# MarR family transcriptional regulator: minibinder variants

The target is a MarR family transcriptional regulator from Actinomycetes.

Target sequence: MPPSPDDDLGELIVRAARSLRGRWREVLEPWDLSPHQARALGVVGRAEGLRLSALAEGLRIAPRSATEVVDGLAGRGLVERVPDPTDRRAVLVQLTDEGRRVQAEVSAARAADARAALGRIPADERAELARLLRRFVDG

Starting binder sequence: MSDEEVVEIFLLMAKIIFELEEQGASPEEIRQIMEDFVWQLFKNNPDIDEETYDDFWDLIDFLVALLQ

Predicted structure:
């Protein structure tokens, strides 16, 4: 019944991370964004433009659904379509200035929520957990 | 994906995050790199479901917050 200490630690970490599940949708409520939309903003922004096909693949949705995601974000002024400078037949989706602002706000809210959730653990105990995890991954 | 496979990918993510921290990357830089890692992982592995995808995004939040 009791697993080894190393097995317990790995399982506990996964379960702790899963306790953050569901909070993501709540964090997004002020922006009325789905998790897919929020992830799309981040990826599009870091790629400095992204073809719609790549977006569909990364979100695991049909190309028609990716078009609907982009149309919804564009209708909110968060993204725009521009010609690909390397291939004029192709179109890239990129963030607008407002899209960059919203993506940064969403990213900050998500980070703050995670810090708040873990902040219930004293800092010295968080540091010890990180140390133990470091040893575990190096082992 | 099995719980054991999730743990294995989690351990890889933790190893990457610790190395980036040692190299002086900021929490935001680490988050961005790890989000791109998860994006590529799922793009290249079409049999992984959305719930497992959510797990790995939660793990980024957890691991980065743990180091702050």
């Amino acid at each position: 019944m009791p697993p080894s200490p190393d097995d317990d630690l790995g399982e506990l970490i996964v379960r702790a991370a899963r306790s953050l599940r569901g909070r993501w949708r709540e964090v997004l409520e002020p922006w009325d964004l789905s998790p897919h939309q929020a992830r799309a903003l981040g990826v599009v922004g870091r790629a400095e433009g992204l073809r719609l096909s790549a977006l569909a693949e990364g979100l695991r949705i049909a190309p028609r659904s990716a078009t609907e995601v982009v149309d919804g974000l564009a209708g909110r002024g968060l993204v725009e379509r521009v010609p690909d400078p390397t291939d004029r037949r192709a179109v890239l989706v990129q963030l607008t200035d407002e899209g960059r602002r919203v993506q940064a706000e969403v990213s900050a809210a998500r980070a703050a929520d995670a810090r708040a959730a873990l902040g219930r653990i004293p800092a010295d105990e968080r540091a010890e957990l990180a140390r133990l995890l470091r040893r575990f991954v190096d082992g | 994906m099995s719980d054991e496979e999730v743990v294995e990918i989690f351990l890889l993510m933790a190893k990457i995050i610790f190395e980036l921290e040692e190299q002086g990357a900021s929490p935001e830089e680490i988050r961005q790199i790890m989000e791109d890692f998860v994006w590529q992982l799922f793009k290249n592995n079409p049999d992984i479901d959305e719930e497992t995808y959510d797990d790995f995004w939660d793990l980024i939040d957890f691991l980065v917050a743990l180091l702050q």

Nothing here has been measured in a binding experiment; the structures and the outcomes alike are computed predictions.

## Leu11 to Phe, Pro46 to Arg

Leu11 sits on the binder's first helix and Pro46 in the loop before its third. With both replaced, the variant scores level with the starting design, which stays the baseline. In the model, Leu11 packs on the target's Phe136 and Val137; Phe11 rests on Leu133 and Val137 instead. Pro46 loses its backbone hydrogen bond to the target's Arg60, while Arg46 forms a salt bridge with Glu57 but brings its positive charge close to Arg60. That mixture of attraction and repulsion may be why the predicted effect is neutral.

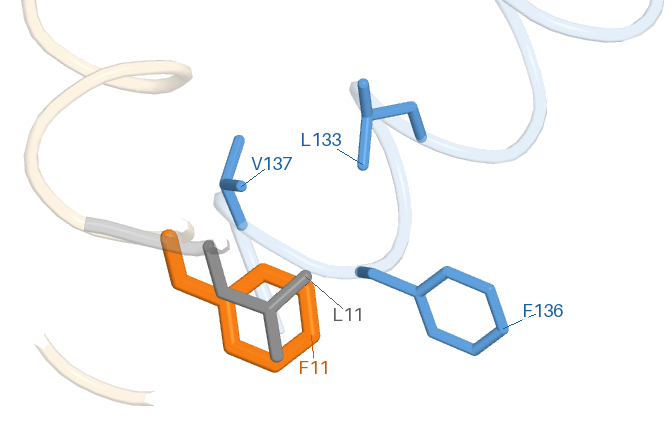
Binder Leu11 (gray) and its replacement Phe11 (orange) beside target residues Leu133, Phe136 and Val137 (blue). Dashes in these pictures mark polar contacts in a single prediction; the text follows the consensus of the predictions, so the two can differ.

## Phe18 to Leu, Asp58 to Ala

Phe18 is on the binder's first helix, Asp58 on its third. Together these replacements are predicted to stabilize the complex, and the variant becomes the baseline. Leu18 keeps the modelled packing on the target's Arg134 and Val137 but gives up Leu133. Asp58 forms a salt bridge with Arg21; Ala58 loses it and packs on Arg21 and Trp24. The small, nonpolar alanine probably suits the space beside Trp24, though the two replacements are not separated, so neither can be credited alone.

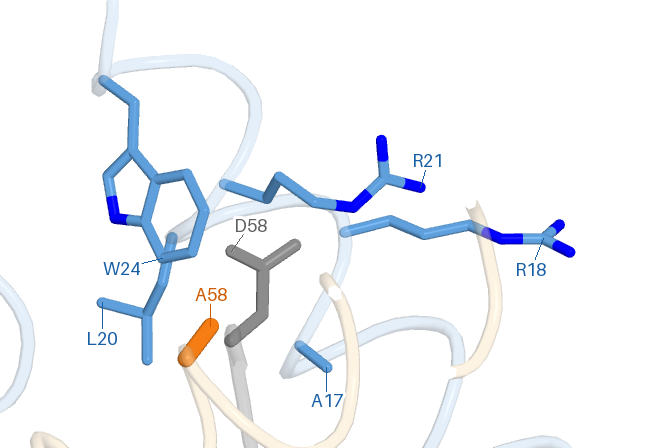
Binder Asp58 to Ala, with target residues Ala17, Arg18, Leu20, Arg21 and Trp24.

## Leu11 to Asp, Leu18 to Ile, Gln32 to Glu

Two of these positions are on the first helix and Gln32 is on the second. The variant is predicted to bind about as well as the baseline, which is kept. Leu11 packs on the target's Phe136, whereas Asp11 makes only slight contact there and with Val137. Ile18 holds on to Arg134 but loses Val137, and residue 32 grazes Arg46 before and after. A charge at position 11 would be expected to cost something beside Phe136; perhaps the site is too marginal for the loss to show.

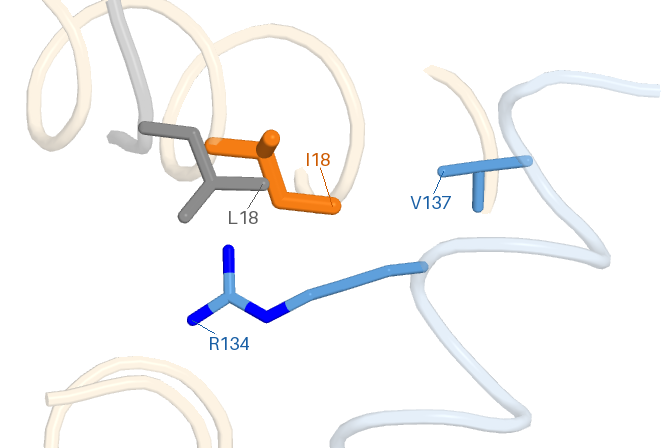
Binder Leu18 to Ile, with target residues Arg134 and Val137.

## Phe42 to Pro, Asp54 to Gly, Asp61 to Val

Phe42 lies on the second helix, Asp54 and Asp61 on the third. The modelled interface deteriorates with this trio, and the baseline stands. Phe42 packs on the target's Gly58, Leu59 and Arg60 and bonds to Arg60 through its backbone; Pro42 keeps only the packing on Arg60. Gly54 loses a salt bridge with Arg39, and Val61 loses one with Arg110. Proline generally fits poorly inside a helix, and two acidic partners for arginine vanish as well, so the damage probably has several sources that this variant cannot separate.

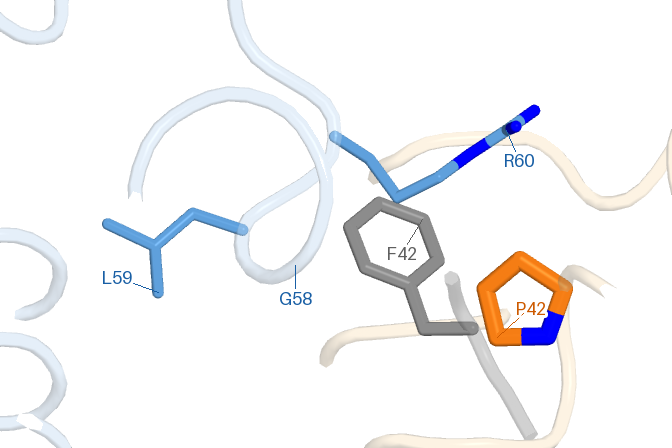
Binder Phe42 to Pro, with target residues Gly58, Leu59 and Arg60.

## Glu51 to Asp

This single replacement, on the third helix, leaves predicted affinity essentially unchanged, so the baseline stays. Glu51 forms a salt bridge with the target's Arg21, while Asp51 scarcely reaches it. Aspartate carries the same charge on a shorter side chain, which likely explains the lost contact. The neutral outcome suggests that this one salt bridge is not critical in the model.

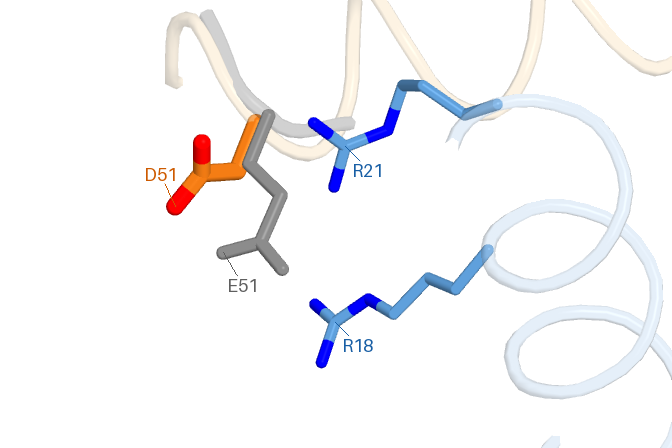
Binder Glu51 to Asp, with target residues Arg18 and Arg21.

## Glu35 to Val, Asn45 to Glu

Glu35 is on the second helix and Asn45 in the loop after it. The variant scores neither clearly above nor clearly below the baseline, which is retained. Glu35 has salt bridges with the target's Arg46 and Arg110; Val35 has neither and just brushes Arg46. At position 45, the backbone hydrogen bond to Arg60 disappears. Losing this much without a visible penalty is surprising. One possible reason is that the binder's Asp61 still pairs with Arg110.

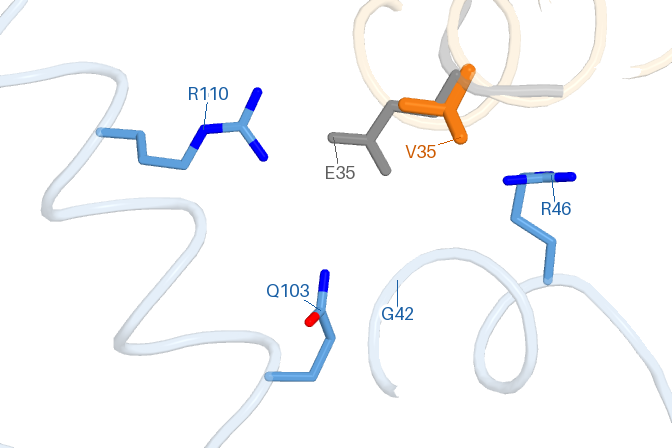
Binder Glu35 to Val, with target residues Gly42, Arg46, Gln103 and Arg110.

## Asp61 to Tyr, Gln68 to Glu

Asp61 is on the third helix, and Gln68 is the last residue of the chain. The predicted effect is positive, and both replacements carry forward into the new baseline. Asp61 packs on the target's Arg110 and forms a salt bridge with it. Tyr61 trades that charge pairing for packing on Trp24, Ser107, Arg110 and Ala111, plus a hydrogen bond to Ser107. Gln68 has no steady contact, while Glu68 forms a salt bridge with Arg115. Broader aromatic packing and an added charge pair could each help, but their shares are unknown.

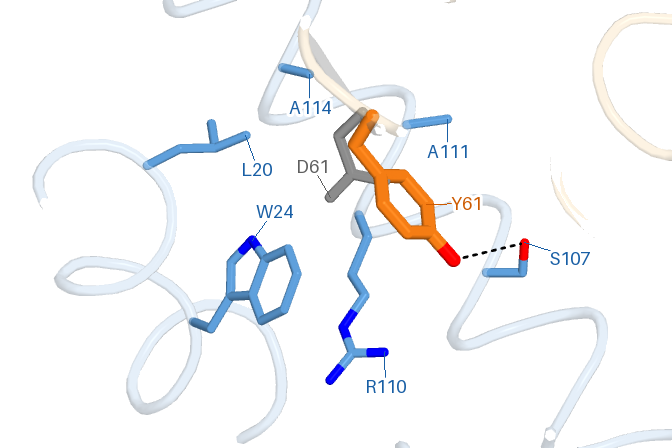
Binder Asp61 to Tyr, with target residues Leu20, Trp24, Ser107, Arg110, Ala111 and Ala114.

## Trp57 to Ile

Trp57 sits on the third helix, and it is the only residue replaced. Predicted affinity is higher, so Ile57 joins the baseline. Trp57 packs on the target's Trp24, Arg39 and Val43, whereas the smaller Ile57 touches only Trp24. These contacts do not explain the gain, since the new residue makes fewer of them. The result is still a clean one: in this setting, the model prefers isoleucine to the larger aromatic.

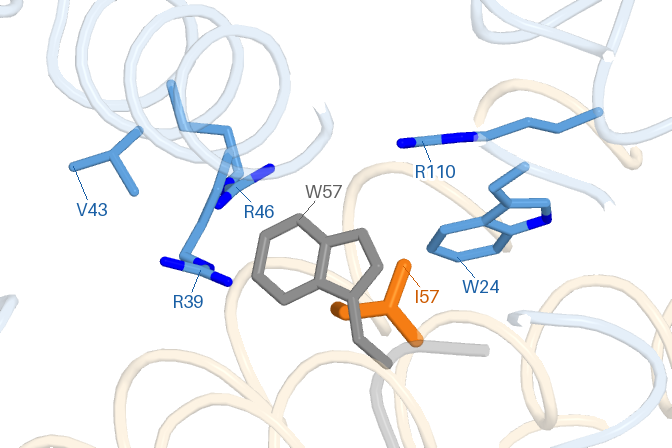
Binder Trp57 to Ile, with target residues Trp24, Arg39, Val43, Arg46 and Arg110.

## Leu66 to Glu

Near the end of the third helix, Leu66 is replaced on its own. The variant scores below the baseline, which therefore stays. Leu66 packs on the target's Leu118, Leu129 and Ala130. Glu66 loses all three and forms a salt bridge with Arg126. The likely reason is that a charged side chain is a poor match for a greasy patch, and that one salt bridge does not repay the lost packing.

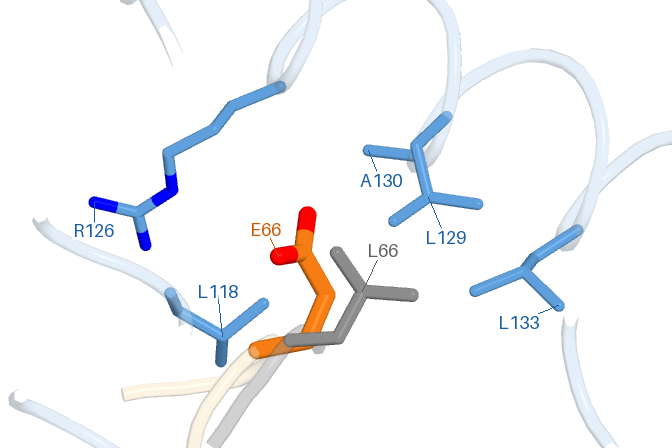
Binder Leu66 to Glu, with target residues Leu118, Arg126, Leu129, Ala130 and Leu133.

## Asp54 to Tyr, Leu67 to Met

Both positions are on the third helix. The predicted effect is neutral and the baseline does not move. Asp54 packs on the target's Arg21 and forms a salt bridge with Arg39. Tyr54 packs on both arginines, and its side chain hydrogen-bonds to the backbone of Pro35. Met67 keeps the packing on Leu133 and the backbone hydrogen bond to Arg134, but not the packing on Ala130 and Arg134. At position 54, the new packing and hydrogen bond may roughly offset the lost charge pairing.

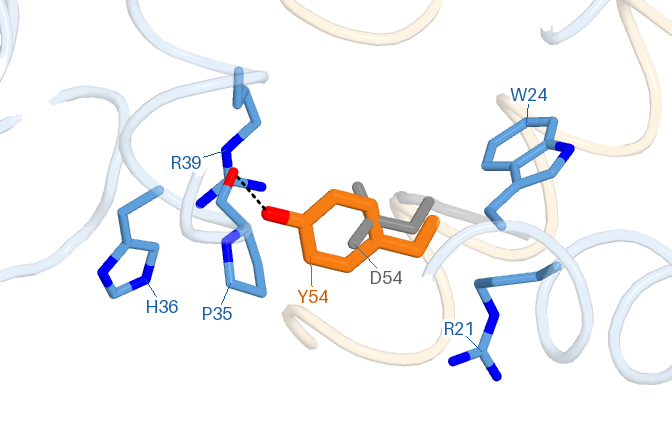
Binder Asp54 to Tyr, with target residues Arg21, Trp24, Pro35, His36 and Arg39.

## Asp36 to Asn

This replacement on the second helix removes a negative charge and changes little else in size. The variant ranks alongside the baseline, which is kept. Both Asp36 and Asn36 only graze the target's Arg46. With so little contact in either case, the charge probably has little to act on here.

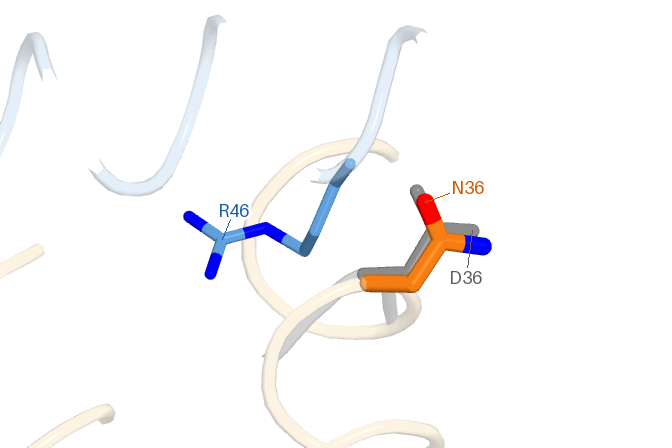
Binder Asp36 to Asn, with target residue Arg46.

## Phe42 to Tyr, Asn45 to Ala, Leu67 to Gln

The three positions span the second helix, the loop after it and the third helix. The modelled interface neither improves nor deteriorates overall, and the baseline remains. Tyr42 keeps Phe42's packing on the target's Gly58, Leu59 and Arg60 and its backbone hydrogen bond to Arg60, and its side chain adds a hydrogen bond to the backbone of Leu59. Ala45 also keeps its bond to Arg60, as expected when the backbone makes it. Gln67 loses firm packing on Ala130, Leu133 and Arg134, along with a backbone hydrogen bond to Arg134.

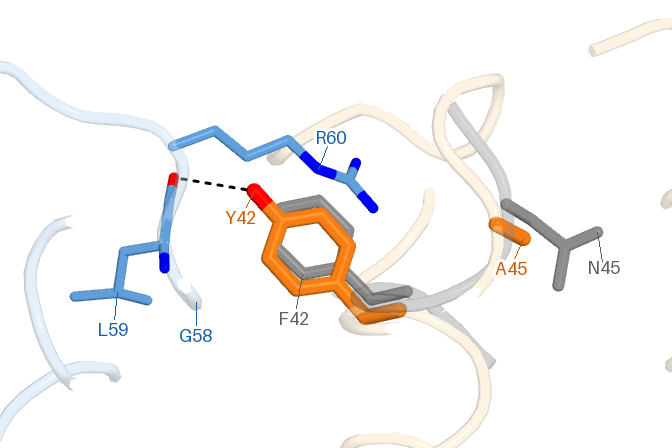
Binder Phe42 to Tyr and Asn45 to Ala, with target residues Gly58, Leu59 and Arg60.

## Phe10 to Met, Trp39 to Glu, Phe62 to Leu

One aromatic residue on each binder helix is replaced. This variant is predicted to stabilize the complex and becomes the baseline. Phe10 packs on the target's Ile13, while Met10 also reaches Val14 and Ala17. Trp39 packs on Val43, Gly58 and Leu59; Glu39 keeps only Val43 but gains a salt bridge with Arg46. Leu62 retains Leu20 and Leu118 and adds Ala16. The new charge pair and the retained nonpolar packing both look favorable, but the gain belongs to the trio.

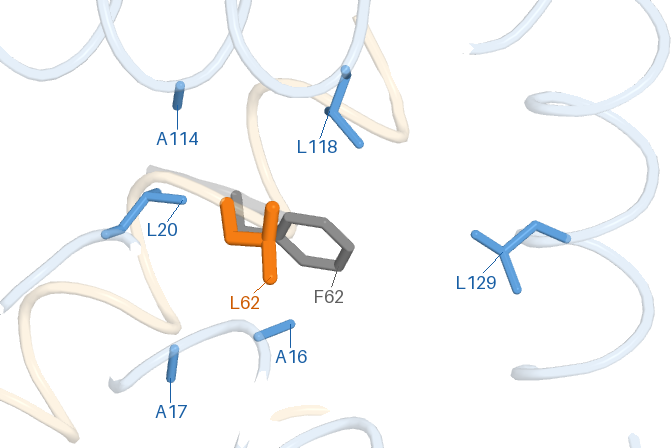
Binder Phe62 to Leu, with target residues Ala16, Ala17, Leu20, Ala114, Leu118 and Leu129.

## Leu11 to Phe, Ile17 to Val

Both replacements are on the first helix. Predicted affinity is about the same, and the baseline is unchanged. Leu11 packs on the target's Phe136; Phe11 adds Leu9, Gly10 and Ile13. Residue 17 has no steady contact in either form. Elsewhere, the binder's Val6 and Val7 lose Val14, and Met10 loses Ala17, which may cancel what the larger ring gains.

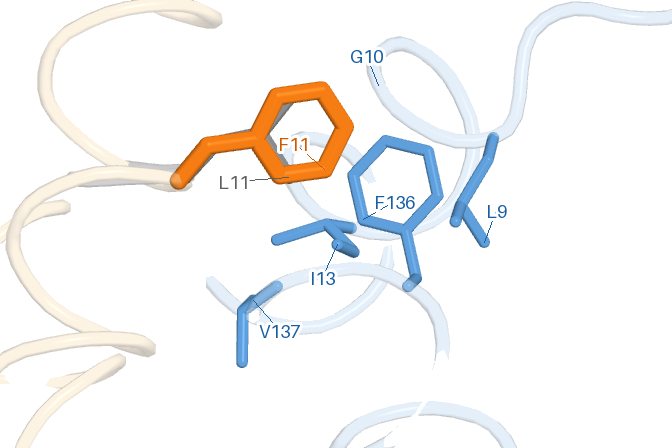
Binder Leu11 to Phe, with target residues Leu9, Gly10, Ile13, Phe136 and Val137.

## Phe42 to Tyr, Tyr61 to Asp

Here position 61 returns to its starting residue, alongside a replacement on the second helix. The variant scores on a par with the baseline, which keeps Phe42 and Tyr61. Tyr42 preserves the packing on the target's Leu59 and Arg60 and the backbone bond to Arg60. Asp61 gives up the Ser107 hydrogen bond and the packing on Ser107 and Ala111, but regains a salt bridge with Arg110. Charge pairing may substitute for aromatic packing at this site.

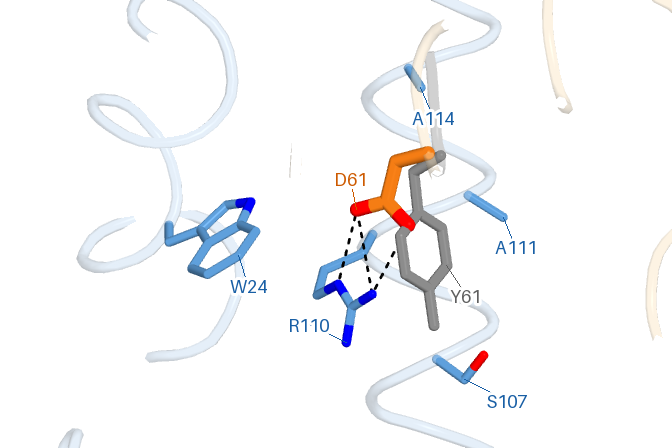
Binder Tyr61 to Asp, with target residues Trp24, Ser107, Arg110, Ala111 and Ala114.

## Leu11 to Phe, Ala14 to Leu, Lys15 to Tyr

All three positions are on the first helix, and all three side chains grow. No clear change is predicted, so the baseline holds. Phe11 adds the target's Gly10 to Phe136, Leu14 packs on Leu133 and Val137 where Ala14 has only faint contact, and Tyr15 stays on Val137 as Lys15 does. Meanwhile Val7 loses Val14, Met10 loses Ala17 and Leu18 loses Leu133. The added bulk may simply shift packing from one place to another.

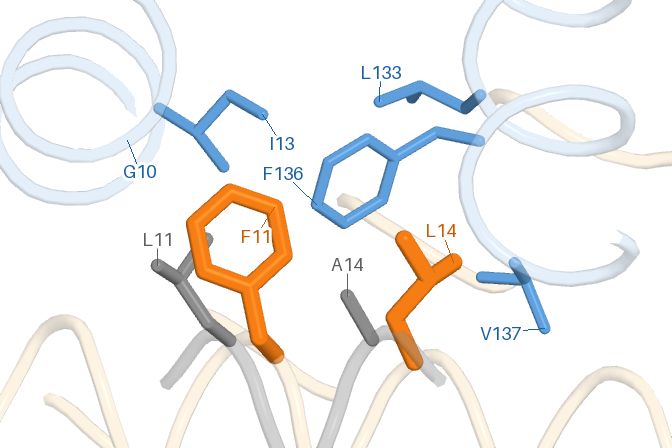
Binder Leu11 to Phe and Ala14 to Leu, with target residues Gly10, Ile13, Leu133, Phe136 and Val137.

## Asp54 to Glu, Leu59 to Phe

Both positions are on the third helix. The predicted effect is again too small to call, and the baseline stays. Asp54 packs on the target's Arg21 and Trp24 and forms a salt bridge with Arg39; Glu54 keeps only Arg21. Leu59 lightly touches Ile13 and Ala17, while Phe59 packs properly on Ile13. That nonpolar gain may offset the lost charge pair.

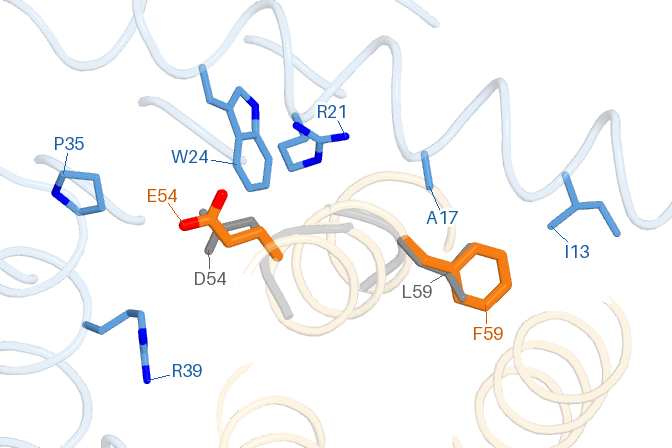
Binder Asp54 to Glu and Leu59 to Phe, with target residues Ile13, Ala17, Arg21, Trp24, Pro35 and Arg39.

## The best design

The highest-ranked design is the last baseline, which differs from the start by Phe10 to Met, Phe18 to Leu, Trp39 to Glu, Trp57 to Ile, Asp58 to Ala, Asp61 to Tyr, Phe62 to Leu and Gln68 to Glu. It scores far above the starting design, and its interface is modelled with confidence.

Final binder sequence: MSDEEVVEIMLLMAKIILELEEQGASPEEIRQIMEDFVEQLFKNNPDIDEETYDDFIALIYLLVALLE

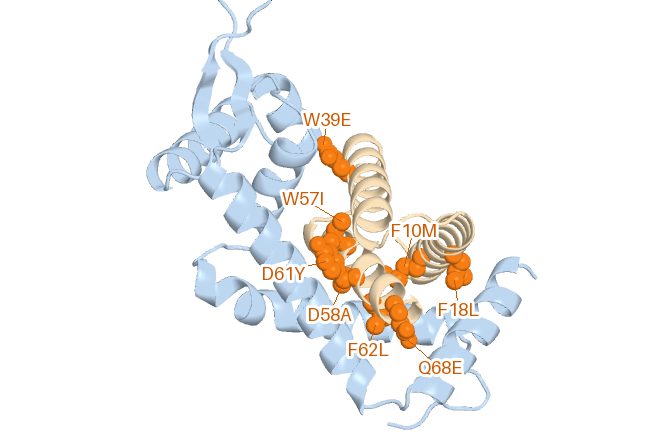
The whole final complex, with the target in pale blue, the binder in pale orange and the side chains that differ from the start as orange spheres.

## What this target wants from a binder

The predictions favor a nonpolar core flanked by acidic residues. Position 66 gives the clearest lesson: it needs a greasy side chain against Leu118, Leu129 and Ala130, and glutamate there is best avoided. Position 57 favors isoleucine over tryptophan. Met10, Leu18, Ala58 and Leu62 also belong to the best design, but each arrived with other replacements, so their separate value is unproven.

Around this core, the target offers many arginines. Acidic residues at 39, 50, 51, 54 and 55 pair with Arg18, Arg21, Arg39 and Arg46 in the final model. Single pairs seem replaceable, however: shortening Glu51 costs nothing visible, and neither do the variants containing Val35, Tyr54 or Glu54. Position 61 accepts tyrosine or aspartate.

Position 42 suits an aromatic, Phe or Tyr, against Leu59 and Arg60. Proline there is a reasonable thing to avoid, although it was tested only alongside two other losses. Position 11 tolerates Leu, Phe and even Asp in the variants tried, so it looks like a poor place to seek large gains.